Target, the Bsr5172 protein from Bradyrhizobium (possibly a single domain of it): MKPFQRLSHGDERTVVLQLKQSDTAELFDLLKYVGEHFTECADEYLRSGEHEMRTESTNLAAIAARHWLEINHQLIFKRPSGLKLPP

Starting design, a 93-residue minibinder: PGKFSDRIEEVFGGLSPRERHMRLRFLFAILTRYIERFLDLDDDDDDDEELEELIEEFVEAIEEALEVFKEGGGKGSSKEIQEEFERRLRERQ

A model of the two together, with the target as the first chain:
Amino acid sequence: MKPFQRLSHGDERTVVLQLKQSDTAELFDLLKYVGEHFTECADEYLRSGEHEMRTESTNLAAIAARHWLEINHQLIFKRPSGLKLPP
Amino acid sequence: PGKFSDRIEEVFGGLSPRERHMRLRFLFAILTRYIERFLDLDDDDDDDEELEELIEEFVEAIEEALEVFKEGGGKGSSKEIQEEFERRLRERQ
């Protein structure tokens, strides 16, 4: 079996982070989209009296926002500057 | 790689919030699984292969989910979409 080829020991992190930059922006957009739409769902469920669905949607929106903040914190404070964050 | 935003609008743009809810739950389950793995990576380990594989798996899973939703054309039943997505997700495991 041919081993997985490592391109370089230290430079792979920079290369992965550069490839990840556009995917990182897409991840943030997706989390934002999910959070906004679950909030929309919760508002509609409140108006229709679907209490259980409203509670679920509110919780999911809160979780999405928490994940967004956690990833943003990891990317800003724990990972090197080789990764450029979306504006 | 395509923009998820454009794909998302194509797939979800004509759906009511309730119709979006079912699809978004499965998309969010994918997100949560990969976010937890991403946050669990050990910075001291510096294993870029693991990070690169995780990103590739994430992108492929999201693209597969969007493709299943698009093939339903917004007109497929939620059960049909859910079953097809779950089958594809299991095959990746």

The site is mostly helical, with a hydrophobic stretch that includes target L27, L30, V34, F38, L60 and I63, bordered by acidic residues such as E26, E44 and E56. The binder lays its second helix along this stretch, while its first helix meets target E26 and Y33. All structures and binding effects described here are predictions, and none has been measured.

## Trial 1: positions 4 and 21

Changing binder F to E at position 4 and H to Y at position 21 ranks lower than the parent sequence, here the starting design. The variant has no reliably predicted pose. In the parent, binder H21 nestles among target F38, Y45, M53, E56 and S57 and hydrogen bonds to S57. Tyrosine may be too large there, and E4 may be repelled by target E26, which F4 touches. Either could be responsible.

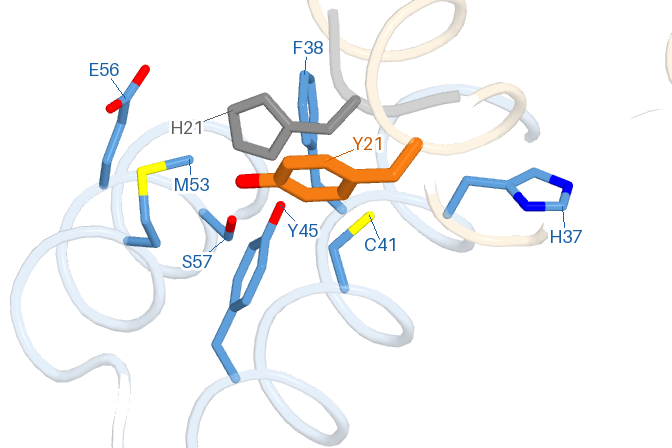
Binder H to Y at position 21, laid onto the parent pose near target F38, Y45 and S57, with the old side chain gray, the new one orange and target residues blue. Each close-up shows one of several predicted models, with close polar atoms joined by dashes; the text counts only contacts that most of the models share.

## Trial 2: positions 21 and 25

With H to R at position 21 and R to E at position 25, the design ranks lower and again lacks a dependable pose. A long arginine may fit the histidine's niche poorly, while E25 puts an acid where binder R25 forms a salt bridge with target E56.

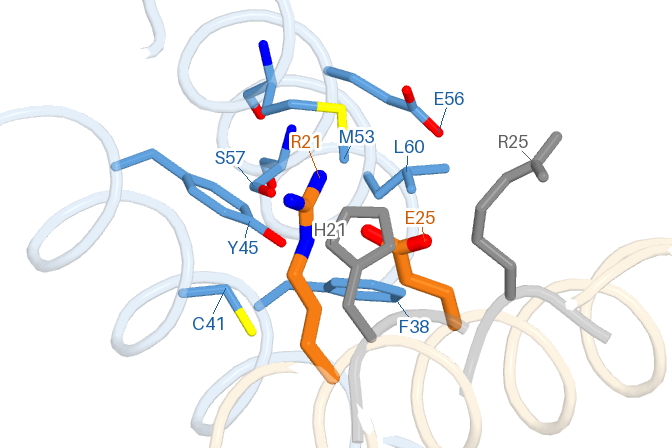
H to R at position 21 and R to E at position 25, laid onto the parent pose near target F38, E56 and S57.

## Trial 3: positions 21 and 27

Pairing H to R at position 21 with L to N at position 27 also ranks lower, with the binder's placement uncertain. Binder L27 has no stable target contact in the parent. Suspicion therefore falls on losing H21, the feature shared by the variants so far, though it is never changed alone.

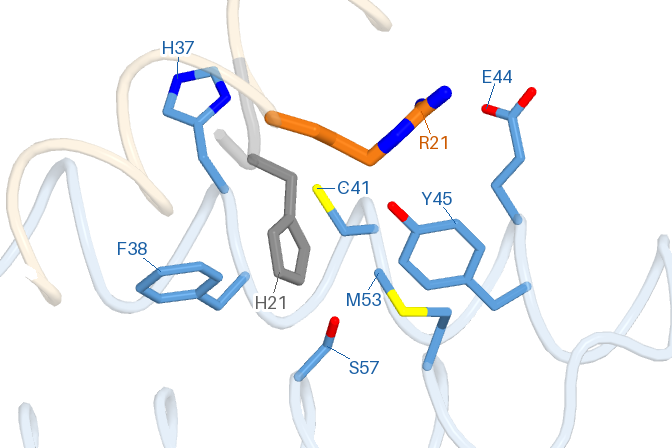
H to R at position 21, laid onto the parent pose beside target F38, Y45, M53 and S57.

## Trial 4: positions 3 and 28

K to R at position 3 with F to L at position 28 ranks higher and becomes the parent sequence. Binder R3 stays against target E26 and adds a backbone hydrogen bond to it. Binder L28 keeps the phenylalanine's contacts with target V34, F38, L60, I63 and A64 but leaves H67, which now hydrogen bonds to binder T32. Leucine may suit this hollow better than a rigid ring, although either mutation could supply the gain.

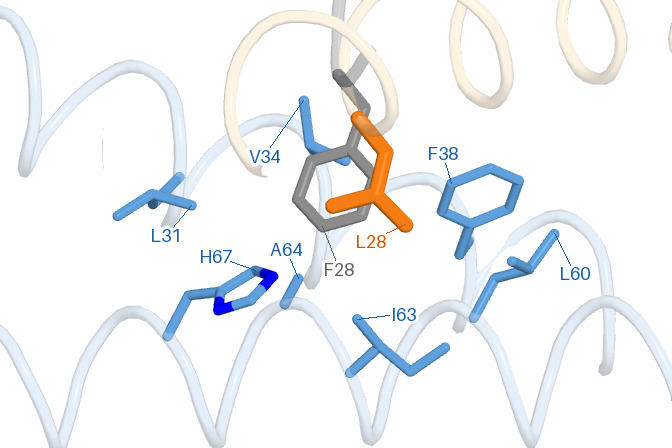
F to L at position 28, among target V34, F38, L60, I63, A64 and H67.

## Trial 5: positions 28 and 52

The design ranks lower with L to T at position 28 and E to Q at position 52. Of the leucine's partners, threonine retains only target L60, suggesting that it is too short and polar to fill the hollow. Binder Q52 also trades a salt bridge with target K20 for a hydrogen bond to target D23.

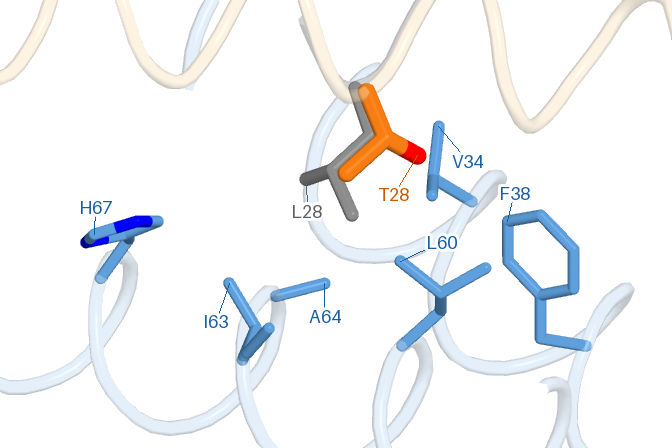
L to T at position 28, with target V34, F38, L60, I63 and A64.

## Trial 6: positions 12 and 25

F to V at position 12 and R to E at position 25 leave the ranking about level, and the parent stays. Either residue at 12 only grazes target Y33. Binder E25 still touches target L60 but faces E56 with a like charge. The lost salt bridge appears dispensable, which points further toward position 21 as the problem in trial 2.

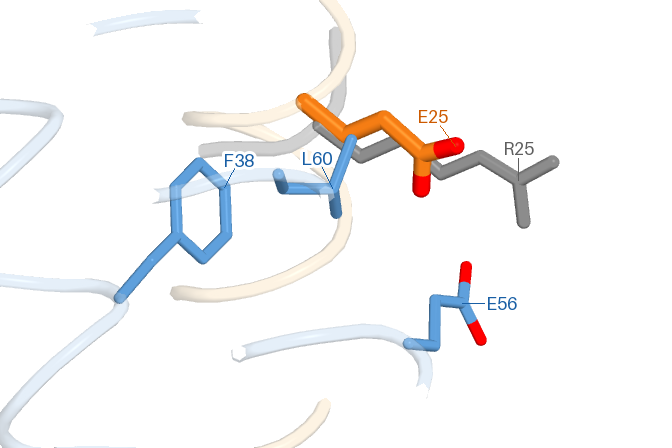
R to E at position 25, next to target F38, E56 and L60.

## Trial 7: positions 4 and 17

A variant with F to L at position 4 and P to V at position 17 ranks higher and is carried forward. Binder F4 only brushes target E26, whereas L4 rests against it and makes a backbone hydrogen bond. Binder V17 settles onto target C41, E44 and Y45, where proline makes only glancing contact. Closer packing at either spot could explain the improvement.

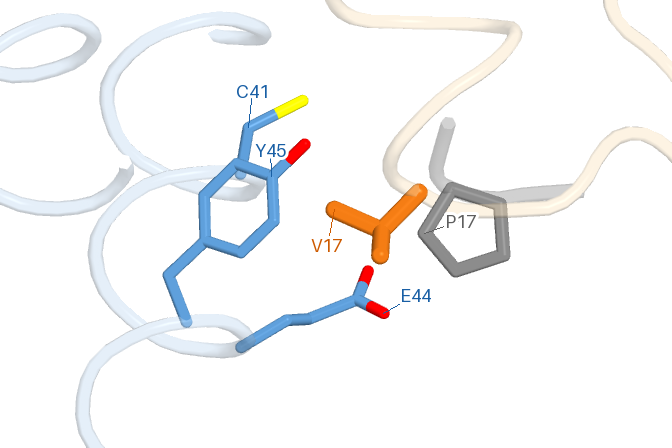
P to V at position 17, by target C41, E44 and Y45.

## Trial 8: positions 28 and 51

Mutating L to Y at position 28 and L to K at position 51 ranks far lower. Binder Y28 hydrogen bonds to target H67 and the backbone of A64, but loses contact with F38, and binder H21 parts from target S57. Binder K51 gives up the leucine's contact with target K20, possibly through charge repulsion. The new hydrogen bonds apparently cannot offset a bulky polar ring in the hollow, the loss of L51, or both.

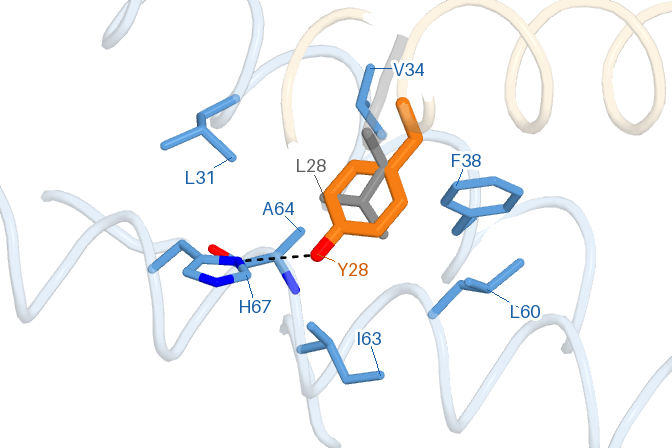
L to Y at position 28, amid target V34, F38, L60, A64 and H67.

## Trial 9: positions 18 and 44

The ranking hardly moves for R to K at position 18 with D to N at position 44, so neither is kept. Binder K18 loses the salt bridge to target E50 and just skims Y45, while binder position 44 has no lasting contact in either form. This bridge, too, seems to matter little.

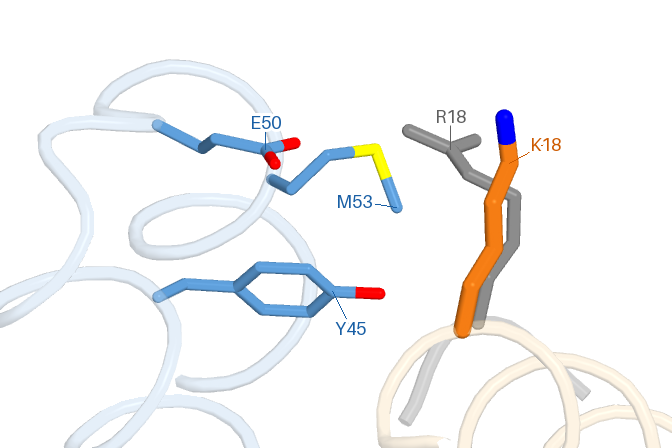
R to K at position 18, near target Y45, E50 and M53.

## Trial 10: positions 39 and 43

L to Y at position 39 plus D to H at position 43 ranks about the same as the parent, which is retained. Binder Y39 keeps the contacts with target E70 and Q74 and adds a hydrogen bond to E70, while binder H43 loses a faint contact with target K78. The pose shifts and binder T32 no longer lies against target H67, so gains and losses may cancel.

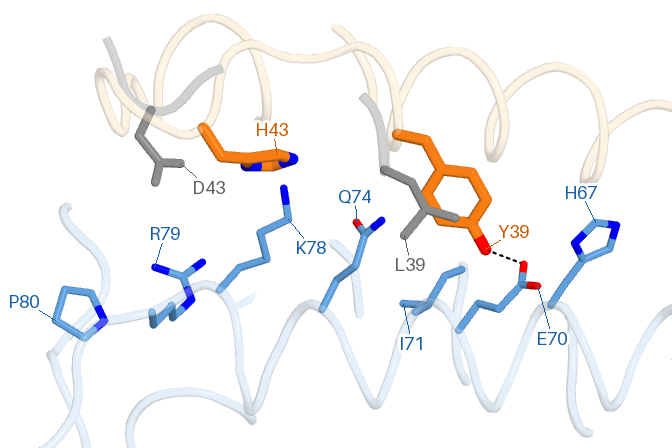
L to Y at position 39 and D to H at position 43, with target E70, Q74 and K78.

## Trial 11: positions 25 and 52

R to Q at position 25 and E to V at position 52 make no clear difference and are not adopted. Binder Q25 touches target L60 but loses F38 and the salt bridge to E56, and binder V52 leans on target K20. Position 25 again looks tolerant.

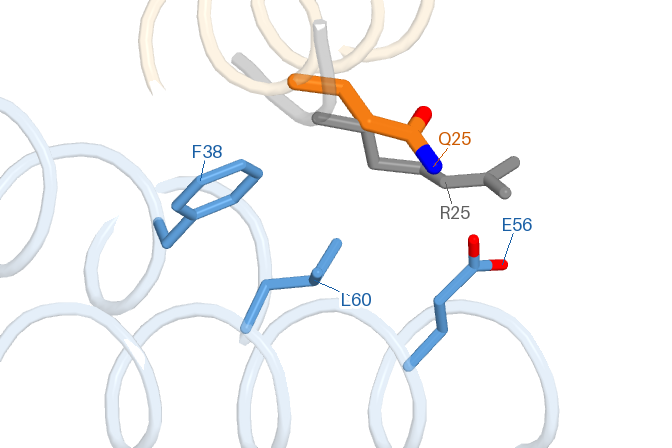
R to Q at position 25, beside target F38, E56 and L60.

## Trial 12: positions 5 and 62

Together, S to R at position 5 and I to E at position 62 rank higher, giving a new parent sequence. Binder R5 keeps the serine's contact with target Y33 and reaches D29 to form a salt bridge. Binder E62 leaves target L30, which binder L4 now meets in a shifted pose. Arginine plausibly suits an acid beside an aromatic ring, but its effect cannot be separated from that of E62.

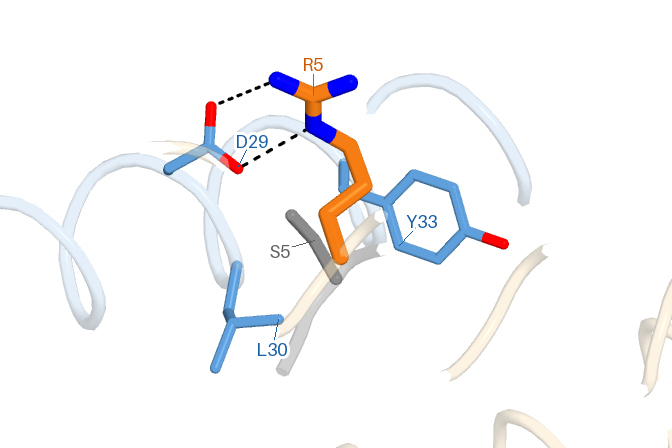
S to R at position 5, with target D29, L30 and Y33.

## Trial 13: positions 33 and 42

The combination of R to Y at position 33 and D to L at position 42 ranks far lower. Binder position 33 makes no regular contact before or after, while L42 newly reaches target L75 and R79. The pose shifts, and binder L4, R5 and E9 lose contacts with target L30, D29 and Y33, respectively. The new loop contact may come at the first helix's expense.

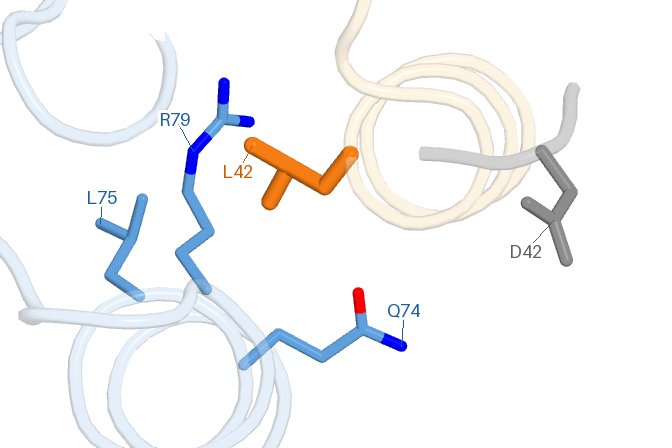
D to L at position 42 near target Q74, L75 and R79, with the old binder laid onto the new pose.

## Trial 14: positions 36 and 51

E to D at position 36 with L to I at position 51 ranks far lower as well. Binder position 36 stays clear of the target. In the parent, binder L51 sits against target E26, L27 and L30; isoleucine holds none of these, and the pose shifts. Branching near the backbone may spoil the fit, though aspartate could also weaken the second helix.

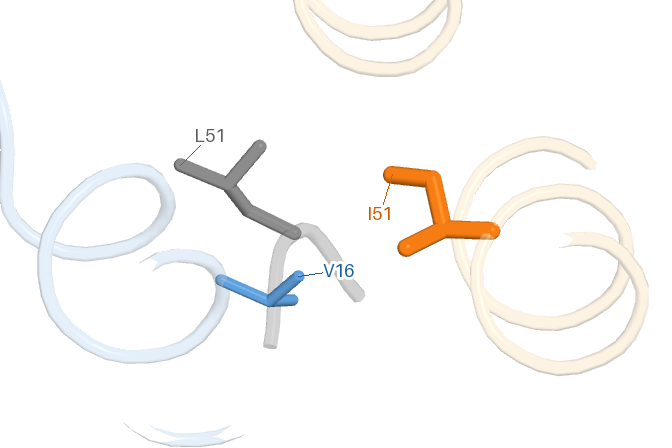
L to I at position 51, with target V16 drawn and the old binder laid onto the new pose.

## Trial 15: positions 3 and 18

After R to Y at position 3 and R to K at position 18, the design ranks about even and the parent stands. Binder Y3 preserves the backbone hydrogen bond to target E26, which needs no particular side chain. Binder K18 this time keeps the salt bridge to target E50 and also touches Y45.

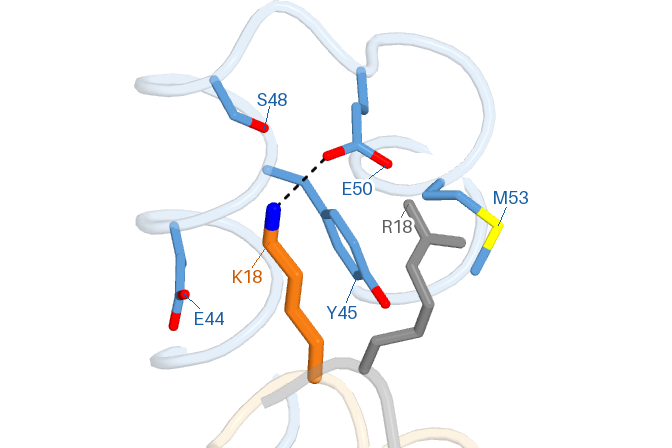
R to K at position 18, close to target Y45 and E50.

## Trial 16: positions 39 and 43

L to K at position 39 with D to E at position 43 yields a similar ranking and is not retained. Binder K39 exchanges contact with target Q74 for a salt bridge to E70, and binder E43 gains only a light touch on target Q18. An extra charge pair at this edge seems to add little.

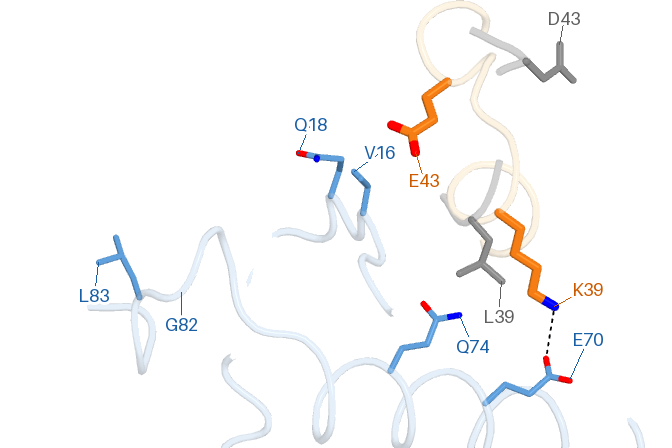
L to K at position 39 and D to E at position 43, near target Q18, E70 and Q74.

## Trial 17: positions 32 and 39

T to V at position 32 and L to K at position 39 leave the ranking essentially unchanged, and neither is kept. Binder V32 still rests on target H67 but cannot hydrogen bond to it, and binder K39 moves from target Q74 to L17. The salt bridge from binder R5 to target D29 and the hydrogen bond from binder H21 to target S57 also go, so none of these polar links appears essential.

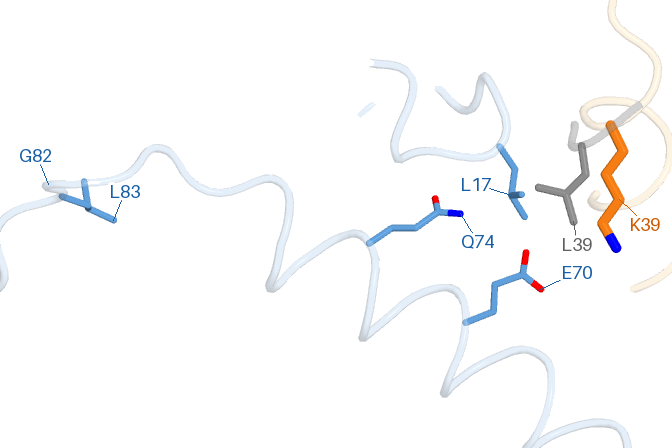
L to K at position 39, with target L17, E70 and Q74.

## The final design

The best design comes from trial 12. It ranks far higher than the start and has a confidently predicted interface. It carries K to R at position 3, F to L at 4, S to R at 5, P to V at 17, F to L at 28 and I to E at 62.

Final sequence: PGRLRDRIEEVFGGLSVRERHMRLRFLLAILTRYIERFLDLDDDDDDDEELEELIEEFVEAEEEALEVFKEGGGKGSSKEIQEEFERRLRERQ

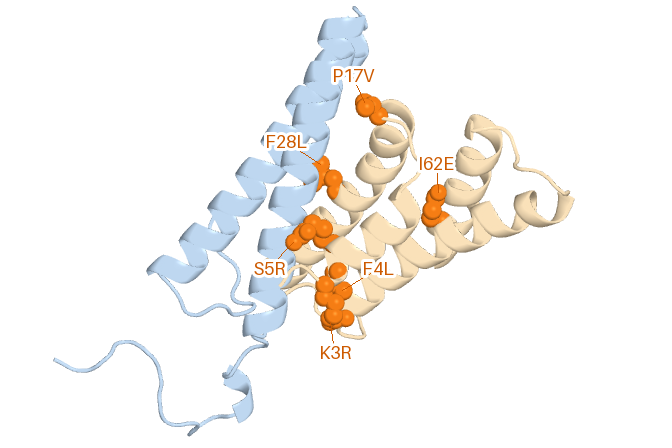
The whole final complex, with the target pale blue, the binder pale orange and side chains that differ from the start as orange spheres.

## What this target wants

The predictions favor close packing along the binder's second helix: histidine at 21 among target F38, Y45 and S57, leucine at 28 against target V34, L60, I63 and A64, and valine at 17 on target C41 and E44. Binder L31 and I35 continue this surface, though neither is varied. Around target E26 to Y33, the favored designs have leucine at binder positions 4 and 51 and arginine at 5. Because mutations come in pairs, these preferences are inferred.

Binder positions 18, 25, 39 and 43 tolerate the substitutions tried, and an added salt bridge or hydrogen bond does not guarantee better predicted binding. The predictions argue against tyrosine or arginine at 21, threonine or tyrosine at 28, lysine or isoleucine at 51, and the pairing of tyrosine at 33 with leucine at 42.